The target is a DUF3284 domain-containing protein from Companilactobacillus: MKYTYKMKASQEAVYQALMREQLHYFQQFIPGLKKLRPRVEINKKLQTKQSKKSVDTTIKVSEIKQPELYIQEADSSNGHIVQTFNIVKTGETCELVYSEDMYTIKGGAKRSYGLLTPLYKYSFNSACKKRGIYLDKVALERFTKSESKI

The starting binder is a 124-residue nanobody: QVQLQESGGGLVQAGGSLRLSCATSTHLFDLAGMAWFRQAPGKEREFVAVLFWDGDRTDYANSVKNRFTISRDNAKNTVYLQMNSLKPEDTAVYYCAADLFMPVFVLLLEFSNWGQGTQVTVSS

Computed backbone of the complex, before any changes:
Amino acid sequence: MKYTYKMKASQEAVYQALMREQLHYFQQFIPGLKKLRPRVEINKKLQTKQSKKSVDTTIKVSEIKQPELYIQEADSSNGHIVQTFNIVKTGETCELVYSEDMYTIKGGAKRSYGLLTPLYKYSFNSACKKRGIYLDKVALERFTKSESKI
Amino acid sequence: QVQLQESGGGLVQAGGSLRLSCATSTHLFDLAGMAWFRQAPGKEREFVAVLFWDGDRTDYANSVKNRFTISRDNAKNTVYLQMNSLKPEDTAVYYCAADLFMPVFVLLLEFSNWGQGTQVTVSS
């Protein structure tokens, strides 16, 4: 599933904001972590929106390519999710192309239409829009603070 | 970062009612999905209720349907859990949770921020 958000912030500002948010997330589980790198991973119990049962889940950073790409993955007995942040420069600003792709097992077949109903797609798009608004605001706040000088 | 503070726990007799509150420190509260979880001694933390960020959709654990209601007050940056017809098996520490961070997976019921919890004890 895929969603595109037009940012007001620059590509680099969005990338830096994303890396700060992701580093903070992983630091809750690895307090000494200084910088995100591929293969950084955590294990935790997560409840899926579909099952409402907690399962042991591995969350791993898969790819980082500054300033345009961040990929992380979740792996559990319920399946495998690939989350992609692709930041596409468009002049002085950018677009966030965000996706979550779900598979039955790691490297297996992509999960079927039950997650792609019109109502579920609406919920996904709306959640991604709000997350895009959040990331854009955080990116702009850092930029505005940096430029505010007396 | 975002801080969550639960309040309103306490001791109540079976059949009674209690309202939990969860105050947040973020000006981005209206962008958050909010949830309540609970954990009884010796048991795993379990889902209780969720209010999706779109404001109109809620969901509940089967054990609390028609007894508990989740709601929010955006002006106060506060989420509530109204608990009616309380039973001894509702005794637990109740945790507030928020889905605000972009890095959490939209397809998972994952919450990026958690409160410290408030004790609810239901006597028989």

Numbering runs sequentially along each chain, not by an antibody scheme. The binder's CDR3 loop lies against target helices bearing Tyr25, Arg131 and Tyr134 and strands bearing Gln47, Ile81 and Glu100, while CDR1 and CDR2 meet the helix around target Lys130. All structures and effects on binding are computed, not measured.

Binder Val106, in CDR3, rests against target Tyr98, Glu100, Phe124, Ala127 and Arg131. Is the V106G variant predicted to be the better binder?

Yes, by a wide margin, and it becomes the working design. Glycine gives up that packing but keeps backbone hydrogen bonds to target Lys49 and Glu100. The pose shifts, and binder Phe101 reaches target Leu18 and Phe85, suggesting that valine kept the loop from settling.

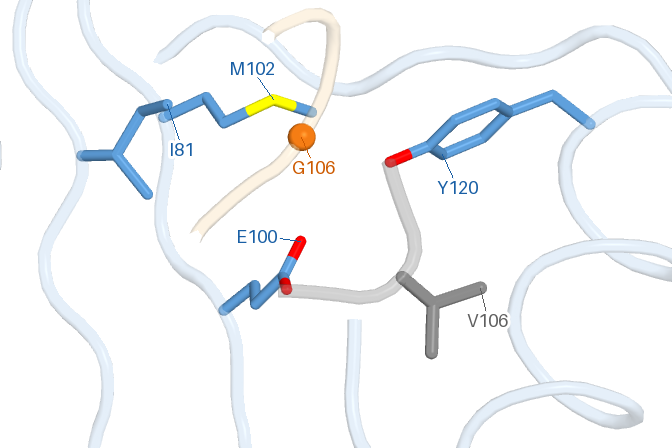
V106G near target Glu100 and Tyr120, with the old binder laid onto the new pose (old side chain gray, new orange, target residues blue). Only one of the repeated predictions is pictured each time, with dashes for its possible hydrogen bonds; the description keeps to bonds found in a majority of the models.

In CDR3, Leu100 touches target Tyr134, Leu108 touches target Leu46, and Glu110 pairs with target Lys44. Do L100I, L108Y and E110D together favour or disfavour binding?

They strongly disfavour predicted binding. Tyr108 adds packing and Asp110 keeps the salt bridge, but Ile100 loses steady contact, and neighbouring Asp99 releases target Lys130. Branching near the backbone may suit position 100 poorly, though no change is isolated.

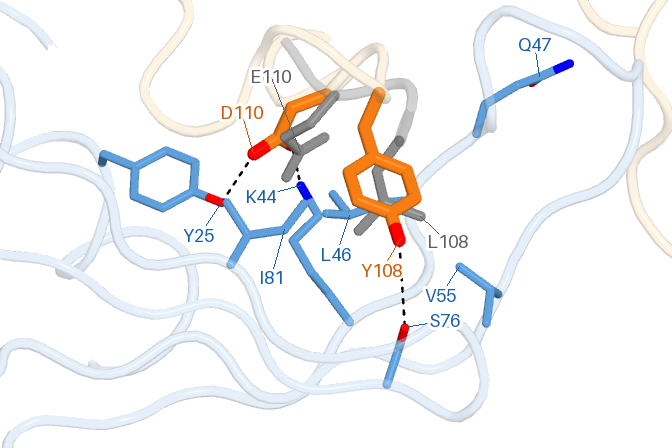
L108Y and E110D among target Tyr25, Lys44, Leu46 and Ile81.

Binder Leu100 also hydrogen-bonds through its backbone to target Lys130. Does L100T alone weaken or strengthen the grip?

It greatly weakens the modelled grip, leaving no reliable pose. Threonine is shorter, more polar and branched like isoleucine, so it plausibly cannot replace leucine against target Tyr134.

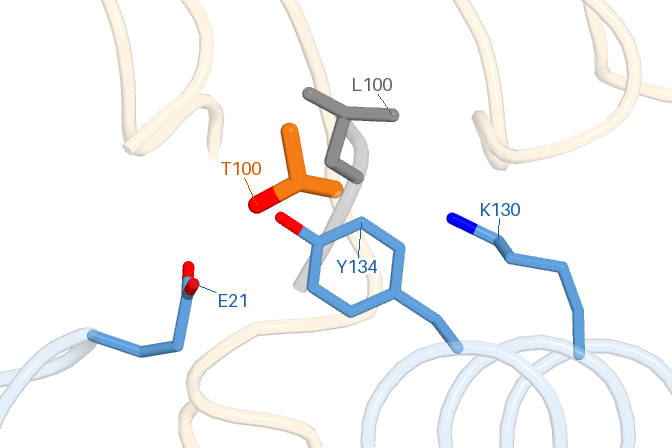
L100T laid onto the earlier design's pose, near target Glu21, Lys130 and Tyr134.

Binder Leu107, Leu108 and Leu109 touch target Tyr120, Leu46 and Lys49 respectively, and the outer two pair with the target's backbone. Do L107Y, L108Q and L109N render the binder less effective?

Yes, it is predicted to be far less effective and cannot be placed with confidence. Making this whole stretch more polar may disrupt its packing and backbone pairing.

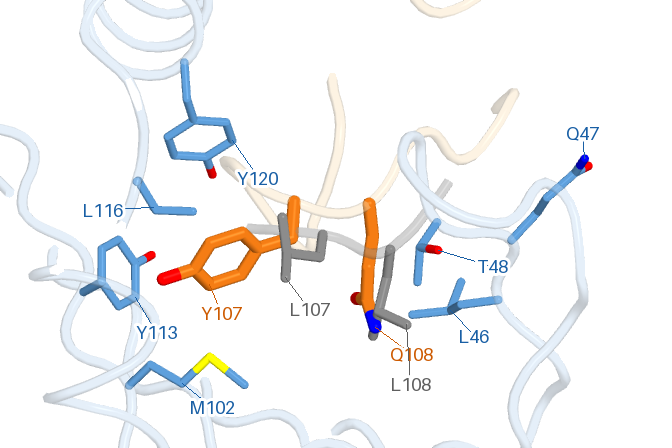
L107Y and L108Q with target Leu46, Gln47 and Tyr120.

Binder Met102 grazes target Arg131, Phe105 meets target Ile59, Ala74 and Gln83, and Leu108 and Leu109 lie on target Leu46 and Lys49. Is a variant with M102G, F105A, L108Y and L109Y predicted to bind better?

Yes, and it becomes the working design. The Gly102 and Ala105 backbones hydrogen-bond to target Arg131 and Gln83. Tyr108 adds target Thr48 and a hydrogen bond to target Ser76, while Tyr109 keeps leucine's contacts. Small residues may let the backbone approach more closely, but the credit belongs to the set.

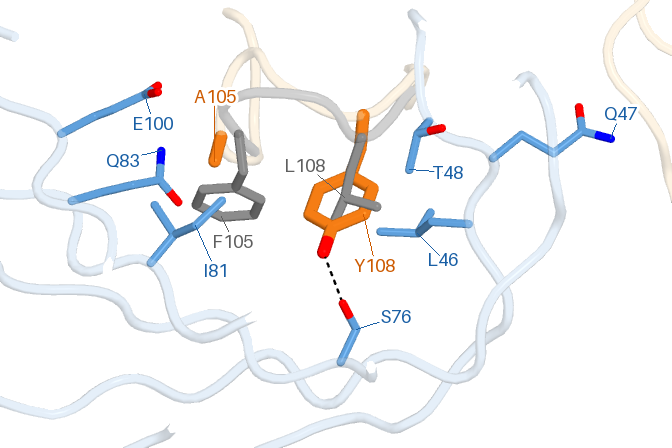
L108Y and F105A beside target Leu46, Ser76, Ile81 and Gln83.

In CDR2, Trp53 covers target Ser126, Lys129, Lys130 and Ile133. In CDR3, Pro103 and Val104 press on target Tyr25, which binder Phe111 only brushes. Do W53Q, P103M, V104S and F111L favour or disfavour binding?

They heavily disfavour it in the prediction, and no dependable pose emerges. Losing a broad aromatic face, a rigid proline and a nonpolar contact could each contribute.

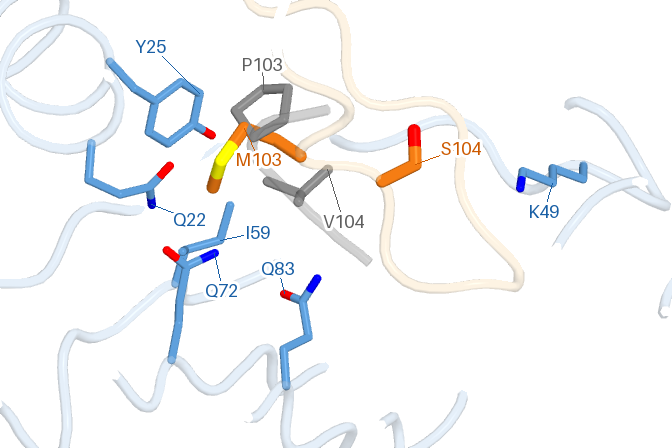
P103M and V104S near target Gln22, Tyr25 and Ile59.

Binder Asp56 has no stable contact, Val104 touches target Tyr25 and Ile59, and the Ser112 backbone bonds to target His24 and Gln28. Do D56G, V104S and S112T loosen or tighten the grip?

They loosen the predicted grip. Gly56 remains unengaged, Ser104 trades its packing for a backbone hydrogen bond to target Arg131, and Thr112 scarcely reaches target Gln28. Either loss could matter.

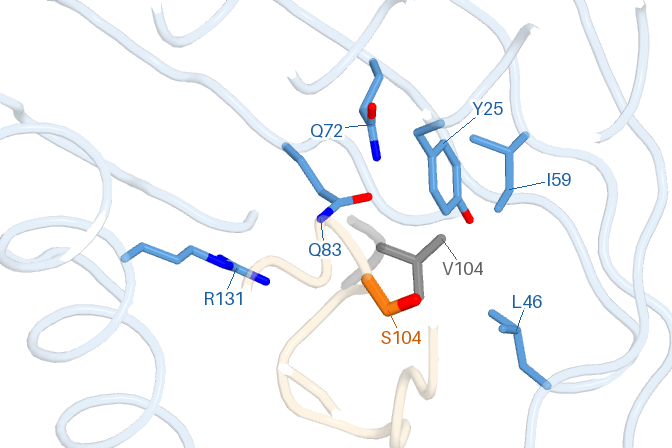
V104S among target Tyr25, Ile59 and Arg131.

Binder Arg57, in CDR2, contacts target Tyr122 and Ser123, and the Pro103 backbone bonds to target Gln22 and Gln72. Val104 and Ser112 keep their contacts around target Tyr25 and His24. Do R57Y, P103G, V104L and S112K make the binder less effective?

Yes, predicted binding falls sharply. Tyr57 reaches target Leu119 and Lys112 pairs with target Glu21, but Gly103 and Leu104 both leave target Tyr25 for other partners. The new contacts apparently fail to compensate for a rearranged loop.

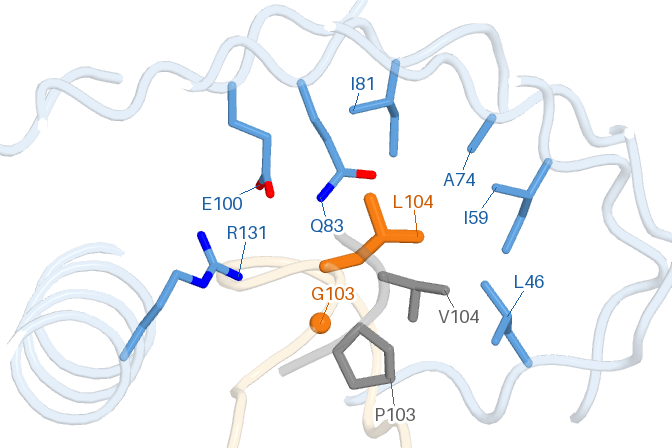
V104L and P103G with target Ala74, Ile81, Gln83 and Arg131.

Binder Val104 still sits against target Tyr25 and Ile59. Is V104S by itself predicted to give a better binder?

No, it is predicted to be worse. Serine again exchanges that packing for a backbone bond to target Arg131. This change could therefore explain the decline seen alongside D56G and S112T, probably because a hydroxyl suits this nonpolar spot poorly.

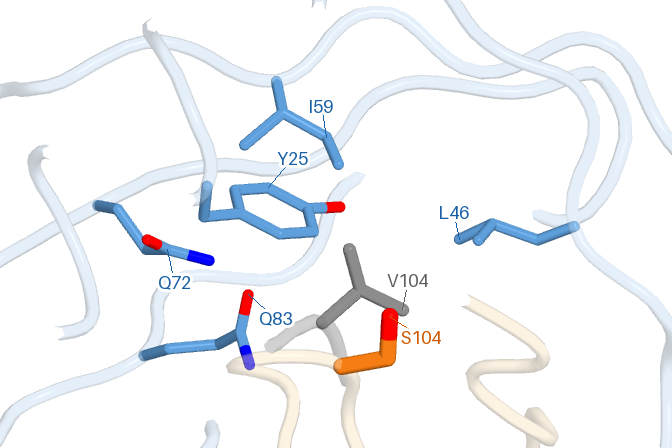
V104S beside target Tyr25, Leu46 and Ile59.

In CDR1, Gly33 just reaches target Lys130. Binder Leu107 touches target Ile81, and Glu110 engages target Tyr25, Lys44 and Leu46. Do G33D, L107I and E110D help or hinder binding?

They help predicted binding, and all three enter the working design. Asp33 forms a salt bridge with target Lys130, Ile107 adds target Met102 and Tyr120, and Asp110 keeps its predecessor's salt bridge. Both charge pairing and fuller packing are plausible causes.

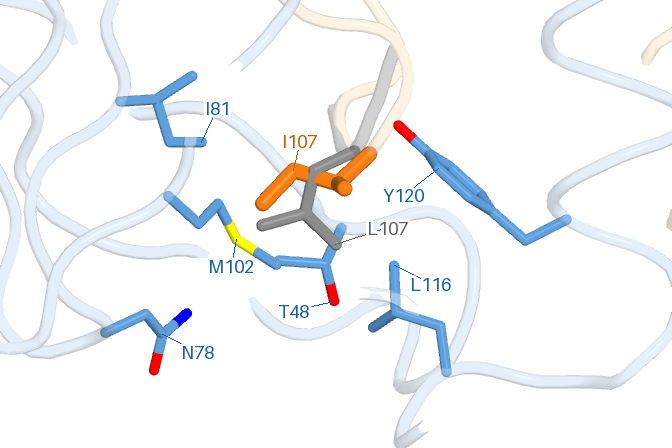
L107I among target Ile81, Met102 and Tyr120.

Binder Phe101 nestles among target residues including Leu18, Phe85, Tyr134 and Leu135. Val104 touches target Tyr25, and Tyr108 bonds to target Ser76. Is the variant with F101G, V104W and Y108H expected to bind better?

No, it is predicted to be far worse. The pose shifts, Gly101 makes only glancing contacts, Trp104 moves to target Phe85 and Arg131, and His108 lacks the bond to target Ser76. Removing phenylalanine from its hydrophobic pocket is a likely cause, though untested alone.

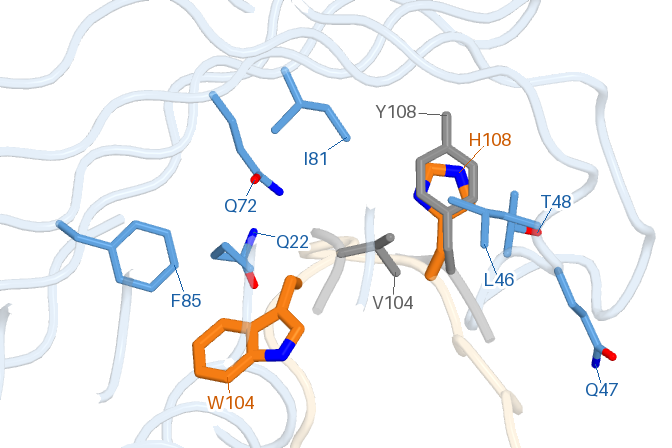
Y108H and V104W near target Leu46, Thr48, Gln72 and Phe85.

Binder Ser112, late in CDR3, bonds through its backbone to target His24 and Gln28. Does S112N favour or disfavour binding?

It does neither appreciably in the prediction, so serine stays. Asn112 instead touches target Tyr25 and hydrogen-bonds to target Lys44, apparently an even trade.

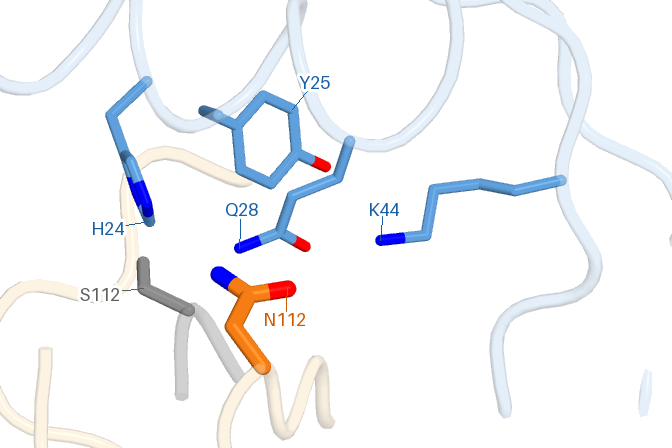
S112N with target His24, Tyr25, Gln28 and Lys44.

Binder Leu28, in CDR1, touches target Tyr134, Ile107 meets target Ile81, Met102 and Tyr120, and Asp110 pairs with target Lys44. Do L28I, I107L and D110E leave the binder less effective?

No, it is predicted to be about equally effective, and the working design stands. Ile28 adds target Lys137, Leu107 loses target Met102 and Tyr120, and Glu110 keeps the salt bridge. Reversing two earlier changes at little cost points to G33D as the source of that gain, unless L28I masks a loss.

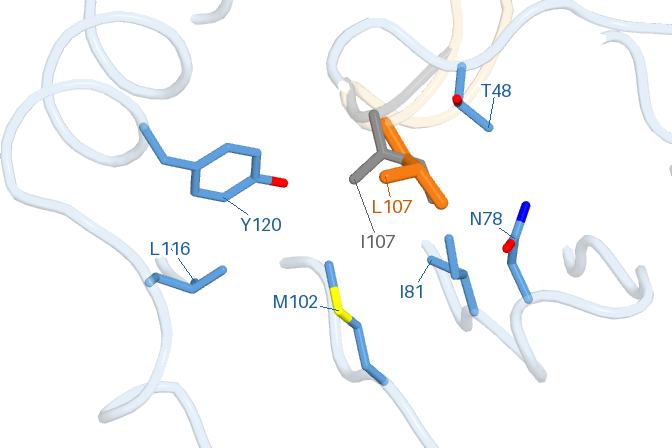
I107L beside target Ile81, Met102 and Tyr120.

Binder Leu100 rests on target Tyr134, Tyr108 bonds to target Ser76, and Asp110 bonds to target Tyr25 and Lys44. Do L100M, Y108V and D110P weaken or strengthen the grip?

They weaken the computed grip severely. All three new residues retain some packing, but the hydrogen bonds and salt bridge from positions 108 and 110 disappear. Those polar links probably matter, and proline may also strain the loop.

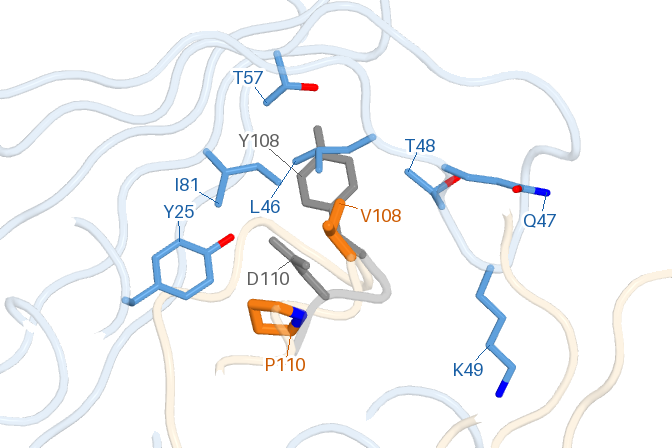
Y108V and D110P near target Tyr25, Leu46 and Thr48.

Binder Arg57 lies on target Tyr122, Asp59 pairs with target Lys52, and Pro103 contacts target Gln22, Tyr25 and Gln72. Are R57S, D59N and P103L predicted to make a better binder?

No, a much worse one. Ser57 loses steady contact, Asn59 cannot form the salt bridge, and Leu103 moves a backbone bond from target Gln22 to Gln83. Binder Val104 also leaves target Tyr25, so the cost may be spread across both loops.

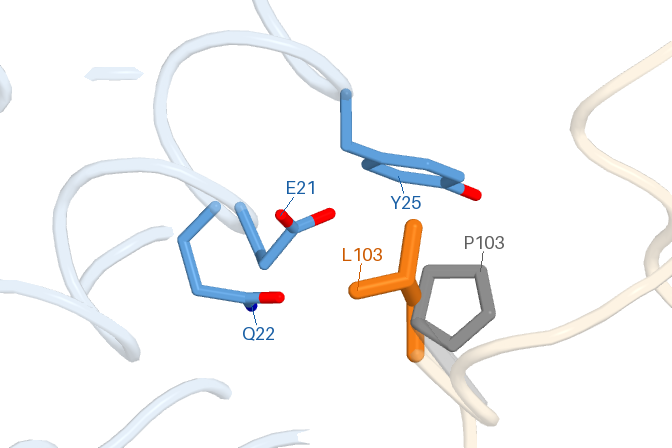
P103L beside target Glu21, Gln22 and Tyr25.

Binder Arg57 and Asp59 still meet target Tyr122 and Lys52, while Tyr108 covers target Leu46 and Thr48. Do R57F, D59A and Y108D favour or disfavour binding?

They strongly disfavour modelled binding. Phe57 moves to target Leu119, Ala59 loses the salt bridge, and Asp108 only skims the target. A short, charged side chain probably suits the surface around target Leu46 badly, although the CDR2 changes may share the blame.

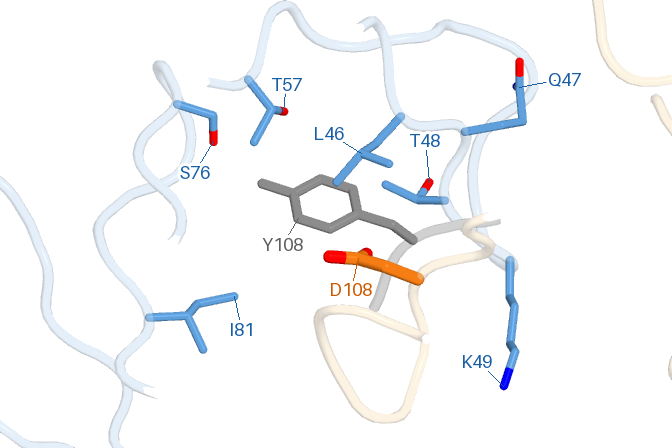
Y108D among target Leu46, Thr48 and Ser76.

In CDR1, Leu31 fits against target Ile133, Tyr134 and Lys137. Does L31F loosen or tighten the grip?

It loosens the predicted grip. Phe31 keeps two of those partners but loses target Tyr134, suggesting that a flat ring fits this helix surface less well than leucine.

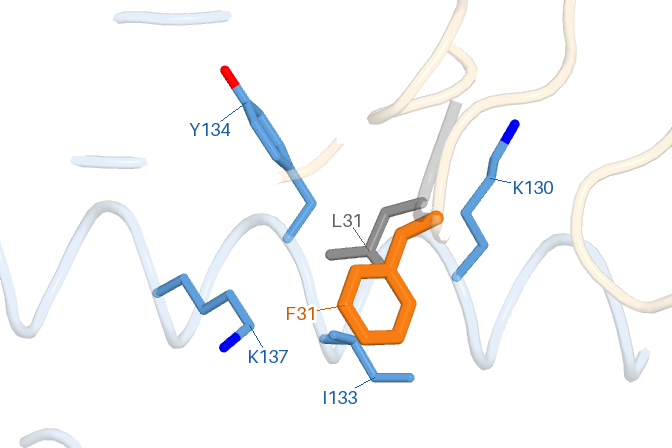
L31F with target Ile133, Tyr134 and Lys137.

Binder Leu31 occupies that same patch, Arg57 and Asp59 meet target Tyr122 and Lys52, and Ile107 touches target Ile81, Met102 and Tyr120. Do L31V, R57Y, D59Q and I107R render the binder less effective?

Yes, predicted binding declines. Val31 keeps only target Ile133, Gln59 exchanges the salt bridge for a hydrogen bond to the target's Lys49 backbone, and Arg107 loses target Ile81 and Met102. Gains such as Tyr57 reaching target Leu119 seem insufficient to offset these losses.

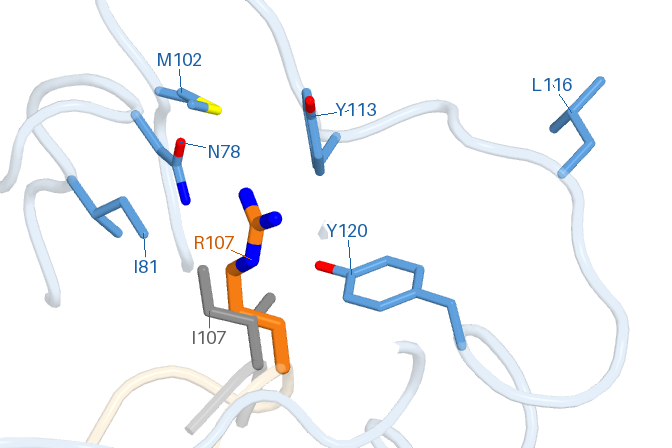
I107R near target Ile81, Met102 and Tyr120.

The best design overall carries G33D, M102G, F105A, V106G, L107I, L108Y, L109Y and E110D. Its interface is modelled with confidence, and it is predicted to bind far better than the start: QVQLQESGGGLVQAGGSLRLSCATSTHLFDLADMAWFRQAPGKEREFVAVLFWDGDRTDYANSVKNRFTISRDNAKNTVYLQMNSLKPEDTAVYYCAADLFGPVAGIYYDFSNWGQGTQVTVSS

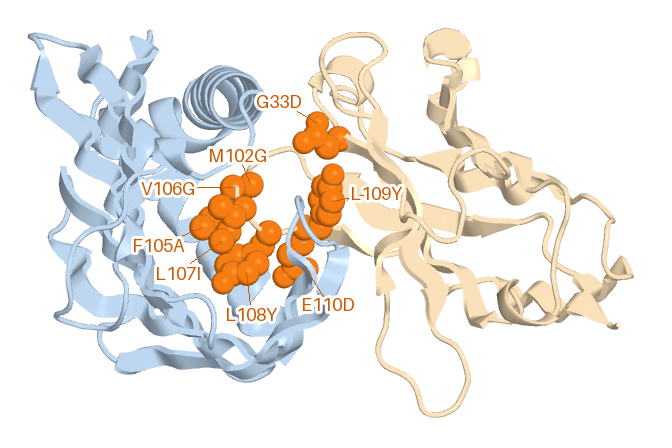
The final complex, with the target pale blue, the binder pale orange and side chains that differ from the start as orange spheres.

Against this target, the predictions favour a CDR3 that brings its backbone close enough to hydrogen-bond. Glycine at binder position 106 has the clearest support, while Gly102, Ala105, Tyr108 and Tyr109 are supported as a group. Binder Phe101 fills the hydrophobic pocket, Leu100 covers target Tyr134, and Pro103 and Val104 sit on target Tyr25. Position 107 appears to accept isoleucine or leucine.

Around this core, the predictions favour acidic residues at binder positions 33, 59 and 110, facing target Lys130, Lys52 and Lys44, with binder Leu31 and Trp53 along the helix. Single changes argue against threonine at binder position 100, serine at 104 and phenylalanine at 31. Combined changes suggest, less directly, avoiding the loss of Phe101, Pro103 or the salt bridges, and keeping small polar or charged side chains out of positions 107 to 109.